# Reshaping a minibinder against Cas2

The starting design is an 86-residue helical minibinder set against the bacterial CRISPR-associated endoribonuclease Cas2.

Target sequence: MWIVVMFDLPTDTKAARRAYTYFRKKLLQDGFTMMQYSVYIRHCASEENAEVHFGRVERFVPDDGEVRIISITDKQFERMRVYWGKRRKPPEHPPAQLELF

Starting design: SEEEEARRQRERIARALRRVRRELIREGKGSPDVLGIIRTFLFVPEKLGKPLEELIAQARESERYVLDPSEKEAYRRIAEALERLR

The binder's second helix lies across target strand residues Trp2, Thr33, Met35 and Ile41 and reaches the target helix bearing Asp74, Phe77 and Glu78. Its third helix and the following loop meet target Arg24, Lys25, Leu28 and Gln29, while its fourth helix reaches target Gly31, Thr33 and Arg42.

Every structure and outcome here comes from computation, with no laboratory measurement behind it. Each step modifies the parent sequence, meaning the best design so far, and all substitutions are in the binder.

## 1. Pro32Ala, Gln58Met, Glu71Asn and Tyr75Phe

Binder Pro32 rests on target Ala45, Gln58 hydrogen-bonds to the target Met34 backbone, Glu71 pairs with target Arg42, and Tyr75 bonds to target Gly31 and Thr33. Replacing all four is predicted to diminish binding greatly. No reliable placement emerges, perhaps because several polar contacts are removed at once.

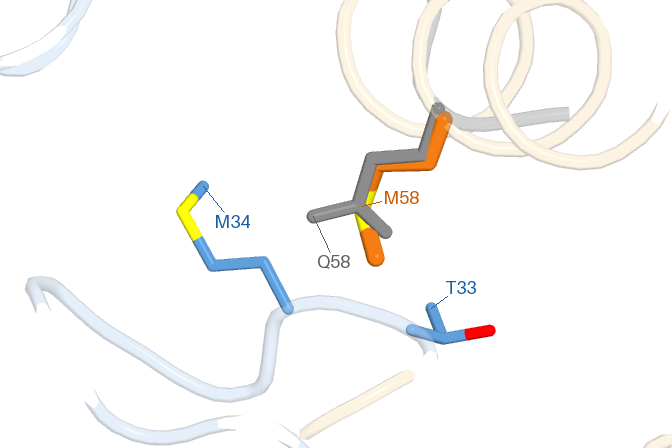
Gln58Met, overlaid on the parent pose near target Thr33 and Met34, with the old side chain gray, the new orange and target residues blue. In every panel, a dashed line is a polar contact in that particular model; the text goes by what most predictions agree on, which may be fewer bonds.

## 2. Asp33Leu and Pro51Gln

Binder Asp33, in helix 2, forms a salt bridge with target Arg42, while loop residue Pro51 has no consistent partner. The substitutions are predicted to diminish binding sharply. Leucine only grazes the target, and the binder's backbone bond to target Gln29 disappears. The lost charge pair is a likely cause, though it is not isolated.

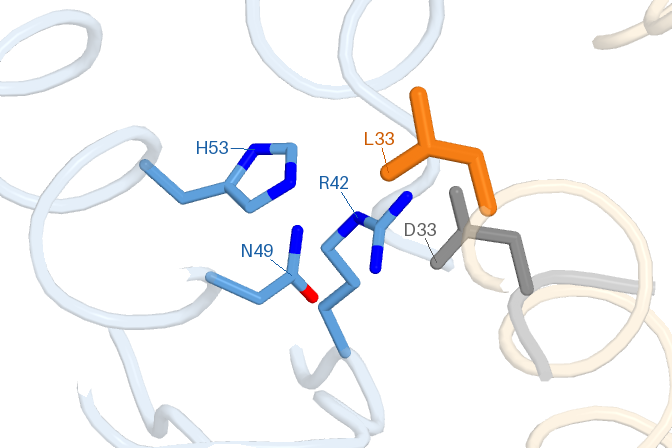
Asp33Leu beside target Arg42, Asn49 and His53.

## 3. Arg39Lys, Phe43Asp, Leu48Phe and Glu71Leu

Binder Arg39 lies on target Trp2, hydrogen-bonds to target His43 and pairs with target Asp74 and Glu78. Binder Phe43, Leu48 and Glu71 meet target Phe77, Met35 and Arg42, respectively. This combination is predicted to diminish binding severely. The binder shifts, and although Phe48 adds nonpolar contacts, Lys39 keeps neither salt bridge. Placing aspartate against aromatic rings probably adds to the cost.

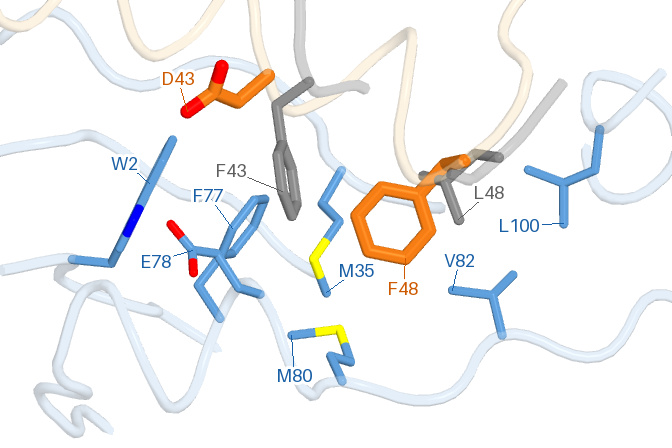
Leu48Phe and Phe43Asp with target Trp2, Met35, Phe77, Met80 and Val82.

## 4. Asp33Asn, Lys50Gln, Tyr65Arg and Glu71Lys

Binder Asp33 and Glu71 both pair with target Arg42, Lys50 bonds to the target Met35 backbone, and Tyr65 leans on target Lys25 and Leu28. The step is predicted to diminish binding greatly, leaving the pose uncertain. Target Arg42 loses both acidic partners and may be repelled by the new lysine.

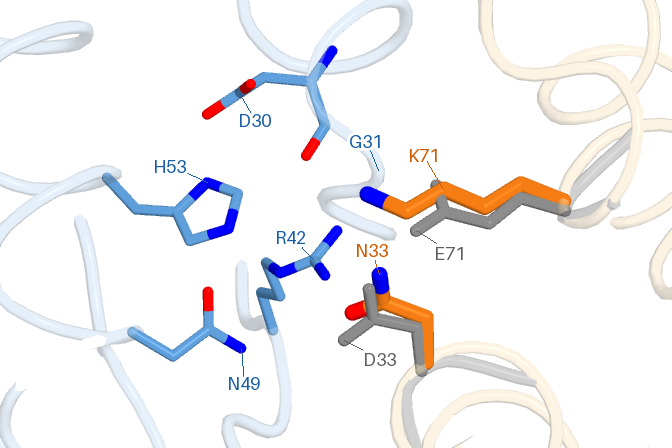
Asp33Asn and Glu71Lys, overlaid on the parent pose near target Asp30, Gly31 and Arg42.

## 5. Arg39Lys, Leu48Val, Ser62Ala and Tyr65Glu

Binder Arg39 bridges two target acids, Leu48 touches target Met35, Ser62 skims the surface, and Tyr65 covers target Lys25 and Leu28. Together the substitutions are predicted to diminish binding markedly. Lys39 retains target Trp2 and Asp74 but loses His43 and Glu78, and Glu65 loses target Leu28. Lysine probably cannot serve as many partners as arginine's broad guanidinium group.

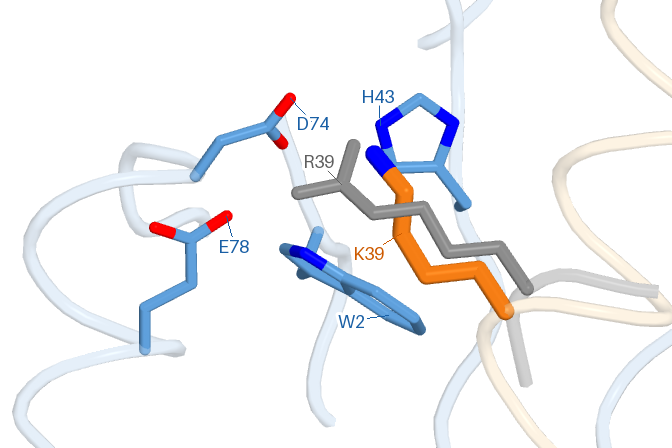
Arg39Lys among target Trp2, His43, Asp74 and Glu78.

## 6. Glu71Met

Binder Glu71, in helix 4, shares target Arg42 with binder Asp33. Methionine here is predicted to boost binding, and it enters the parent sequence. It settles against target Gly31, while binder Gln58 loses its bond to target Met34. This salt bridge appears dispensable, and a neutral side chain may sit better near target Asp30.

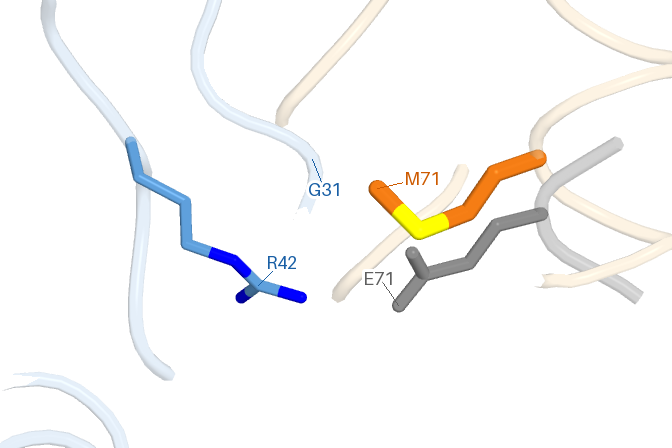
Glu71Met with target Gly31 and Arg42.

## 7. Asp33Trp

Binder Asp33 now supplies the remaining salt bridge to target Arg42. On its own, tryptophan is predicted to diminish binding drastically. The binder has no dependable pose, which could reflect the missing charge, the added bulk or both.

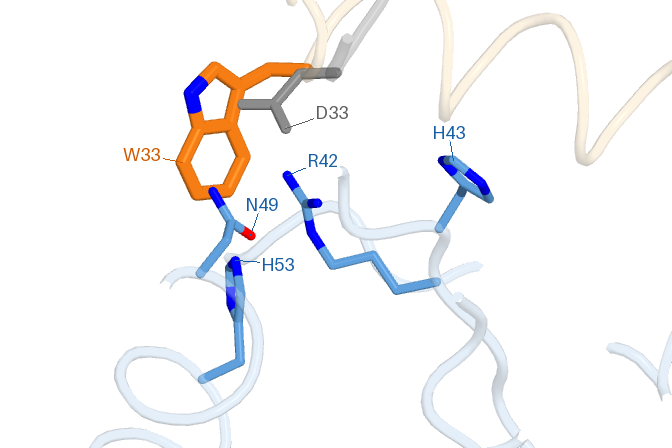
Asp33Trp with target Arg42, His43, Asn49 and His53.

## 8. Phe43Ala, Lys50Glu, Tyr65Gly and Leu67Ile

Binder Phe43 rests on target Phe77 and Met80, and Tyr65 on target Lys25 and Leu28. Binder Lys50 and Leu67 bond to the target backbone at Met35 and Gln29. The changes are predicted to diminish binding. Ile67 preserves its contacts, but Glu50 loses the hydrogen bond, and removing both rings thins the packing. Either loss could contribute.

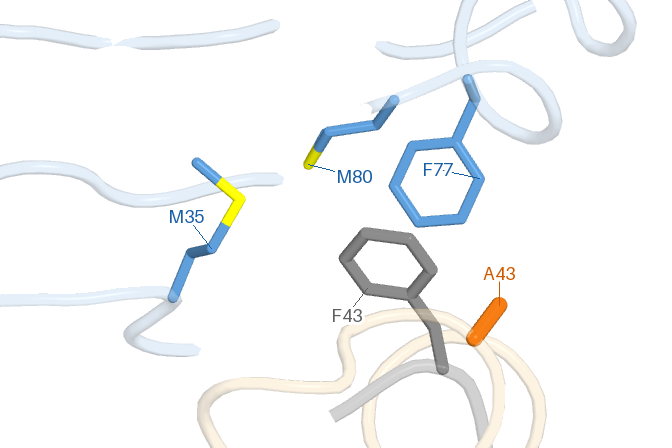
Phe43Ala facing target Met35, Phe77 and Met80.

## 9. Phe43Ser and Tyr75Leu

Binder Phe43 occupies the same nonpolar patch, and Tyr75 hydrogen-bonds to target Thr33. Exchanging both is predicted to diminish binding strongly. Ser43 no longer reaches target Met80, Leu75 makes no lasting contact, and Met71 leaves target Gly31. A small polar serine seems poorly suited to the patch, although the effects cannot be separated.

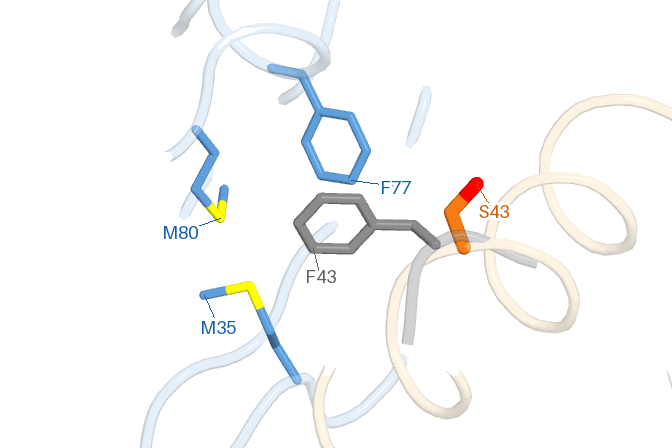
Phe43Ser facing target Met35, Phe77 and Met80.

## 10. Gly49Arg, Lys50Arg, Ser62Asn and Tyr75Phe

Binder Gly49 brushes target Trp84, and Ser62 brushes target Leu28 and Phe32. Binder Lys50 and Tyr75 bond to target Met35 and Thr33, respectively. This set is predicted to boost binding, and all four substitutions are carried forward.

Arg49 lies against target Trp84, Arg50 bonds to the target backbone at both Met34 and Met35, and Asn62 bonds to that of Phe32. Binder Gln58 regains its bond to target Met34. Fuller use of this exposed backbone plausibly outweighs the lost tyrosine hydroxyl, but no single change can be credited.

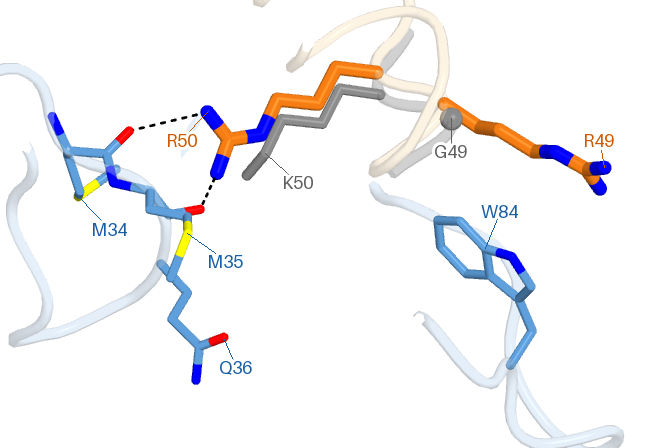
Lys50Arg and Gly49Arg with target Met34, Met35, Gln36 and Trp84.

## 11. Leu67Glu

Binder loop residue Leu67 touches target Gln29, and their backbones share a hydrogen bond. Glutamate is predicted to diminish binding. Both contacts persist, so they do not explain the result; repulsion from neighboring target Asp30 is one possibility.

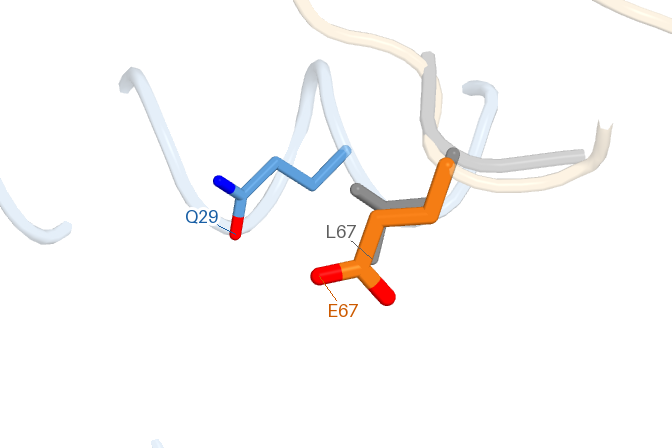
Leu67Glu beside target Gln29.

## 12. Phe75Arg

Binder Phe75, in helix 4, makes only glancing contact with target Thr33. The substitution is predicted to diminish binding. Arginine bonds to target Thr33 and the Gly31 backbone, but binder Asn62 loses its bond to target Phe32. The new bonds may not repay that loss and the cost of drawing a charge out of water.

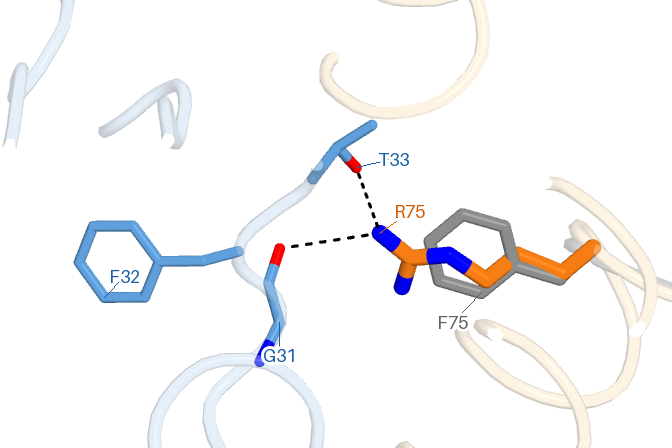
Phe75Arg with target Gly31, Phe32 and Thr33.

## 13. Arg39Leu, Glu54Leu, Glu61Gln and Leu67Phe

Binder Arg39 pairs with target Asp74 and Glu78, Glu61 pairs with target Arg24, Leu67 holds target Gln29, and Glu54 has no regular partner. Changing them is predicted to diminish binding substantially. The pose moves, and those salt bridges and the backbone bond at binder position 67 vanish, though Leu54 reaches target Pro94. Leucine's inability to pair with the target acids is a likely contributor.

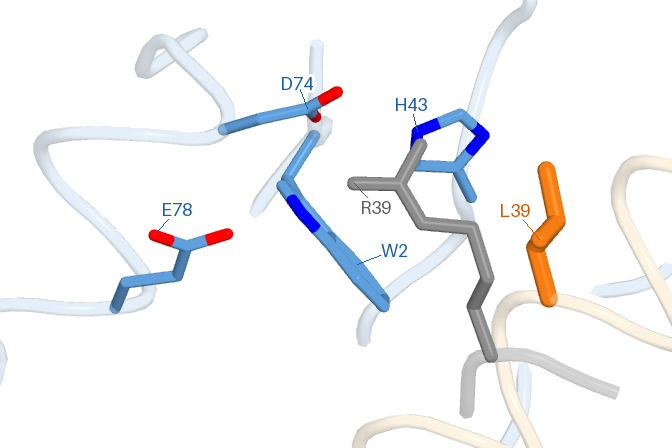
Arg39Leu among target Trp2, His43, Asp74 and Glu78.

## 14. Gly36Thr, Asn62Ala, Leu67Phe and Phe75Tyr

Binder Gly36, in helix 2, sits close to target Trp2 and His43. Binder Asn62 and Leu67 bond to the target backbone, and Phe75 skims target Thr33. The step is predicted to diminish binding greatly. Thr36 presses on target Trp2 and His43, the binder shifts, and both backbone bonds are lost, although Tyr75 bonds to target Thr33. Threonine may crowd a tight spot, but Phe67 also accompanies the shift in step 13.

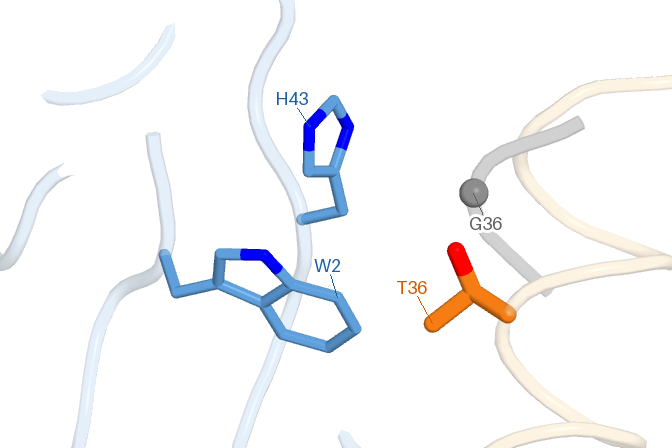
Gly36Thr against target Trp2 and His43.

## 15. Val44Leu and Pro45Leu

Neither Val44 nor Pro45, late in the binder's second helix, touches the target consistently. Two leucines here are predicted to boost binding, and both join the parent sequence. Leu44 only brushes target Thr33 to Met35 and Leu45 still lacks a partner, but binder Phe43 gains target Met35 and Ile41. Binder Gln58 loses its backbone partner. The benefit may be indirect, with the altered helix seating Phe43 more fully.

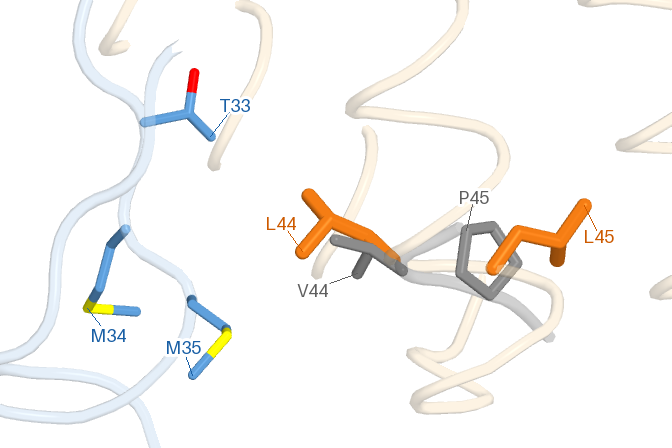
Val44Leu and Pro45Leu near target Thr33, Met34 and Met35.

## 16. Leu67His

Binder Leu67 still rests on target Gln29 and bonds to its backbone. Histidine is predicted to leave binding about the same and is not retained. It keeps both contacts and adds a hydrogen bond to that glutamine, perhaps merely replacing one with water.

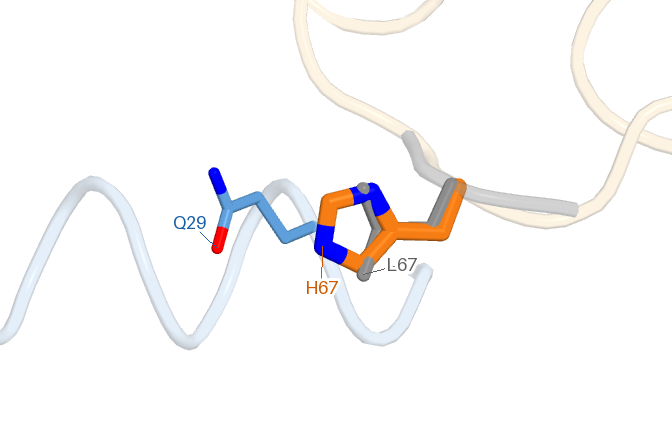
Leu67His beside target Gln29.

## 17. Glu61Val and Leu67Gly

Binder Glu61, in helix 3, pairs with target Arg24 and touches target Leu28, while Leu67 meets target Gln29. Predicted binding is essentially unchanged, so the parent sequence stands. Val61 keeps the nonpolar contact and Gly67 the backbone bond. The salt bridge and leucine side chain seem expendable, though new contacts with target Pro94 and Phe101 may compensate.

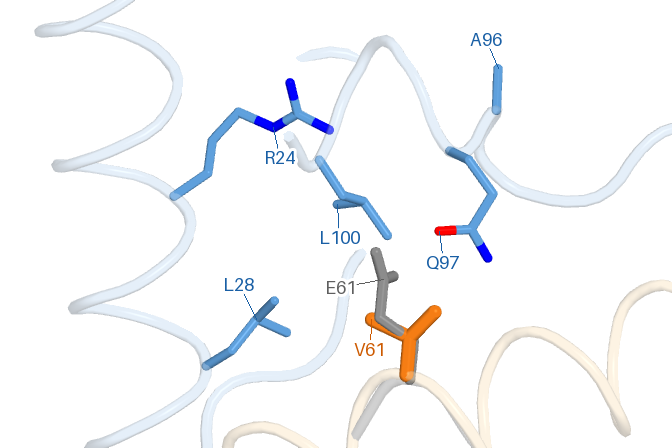
Glu61Val with target Arg24, Leu28, Ala96, Gln97 and Leu100.

## 18. Gln58Lys

Binder Gln58, in helix 3, lies against target Thr33. Lysine is predicted to make little difference to binding and is not carried forward. It bonds to the target Met34 backbone as binder Arg50 loses its own bond there, suggesting an even exchange.

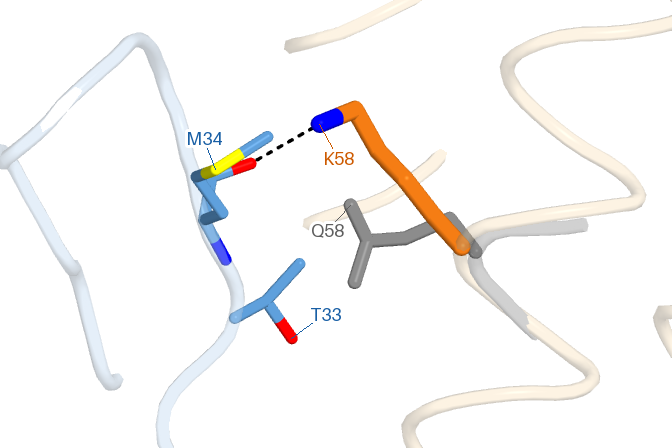
Gln58Lys near target Thr33 and Met34.

## 19. Thr40Ile, Arg49Gly, Arg50Phe and Tyr65Val

Binder Thr40 nestles among target Trp2, Thr33 and Ile41, and Arg49 now lacks a stable contact. Binder Arg50 bonds to target Met34 and Met35, and Tyr65 covers target Lys25 and Leu28. These substitutions are predicted to diminish binding sharply. Ile40 keeps the same neighbors, but binder positions 50 and 62 lose their bonds to the target backbone, and Val65 trades target Lys25 for Gln29. The lost hydrogen bonds offer a plausible explanation.

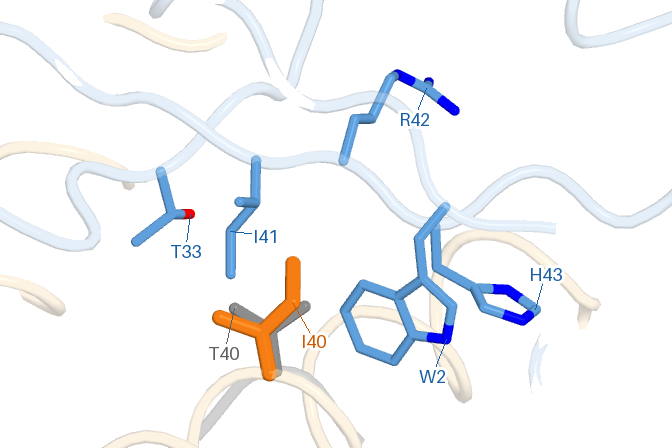
Thr40Ile among target Trp2, Thr33, Ile41, Arg42 and His43.

## The resulting design and what Cas2 favors

The best design is that of step 15, carrying Val44Leu, Pro45Leu, Gly49Arg, Lys50Arg, Ser62Asn, Glu71Met and Tyr75Phe. Together these are predicted to boost binding greatly over the start, with a confidently modelled interface.

Final design: SEEEEARRQRERIARALRRVRRELIREGKGSPDVLGIIRTFLFLLEKLRRPLEELIAQARENERYVLDPSMKEAFRRIAEALERLR

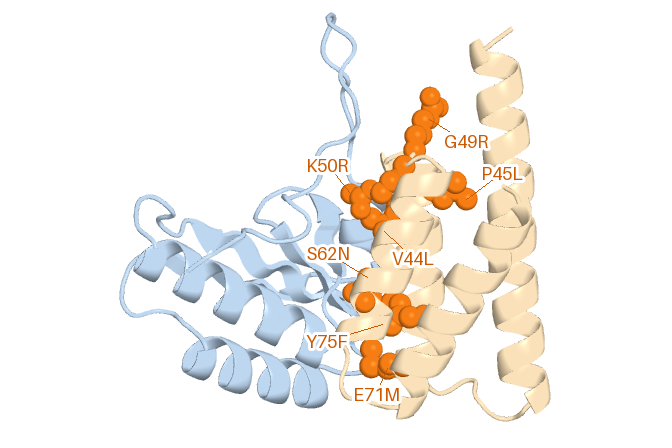
The final complex, with the target pale blue, the binder pale orange and side chains that differ from the start as orange spheres.

On the binder's second helix, the predictions favor aspartate at 33 for target Arg42, arginine at 39 for target Trp2, His43 and Asp74, and phenylalanine at 43 for the nonpolar patch of target Met35, Ile41, Phe77 and Met80, with leucines at 44 and 45. Beyond that helix, they favor hydrogen-bond donors at 50 and 62 for the target backbone from Phe32 to Met35, tyrosine at 65 over target Lys25 and Leu28, and methionine at 71. Apart from those at 33 and 71, these preferences are inferred from combined substitutions.

Binder positions 58, 61 and 67 tolerate some variation, and the tolerated residues at 67 all keep the backbone bond to target Gln29. The predictions disfavor glutamate at 67, arginine at 75 and tryptophan at 33. Less directly, they argue against replacing Arg39, shrinking Phe43 or enlarging Gly36 in the binder, even when the variant gains new contacts.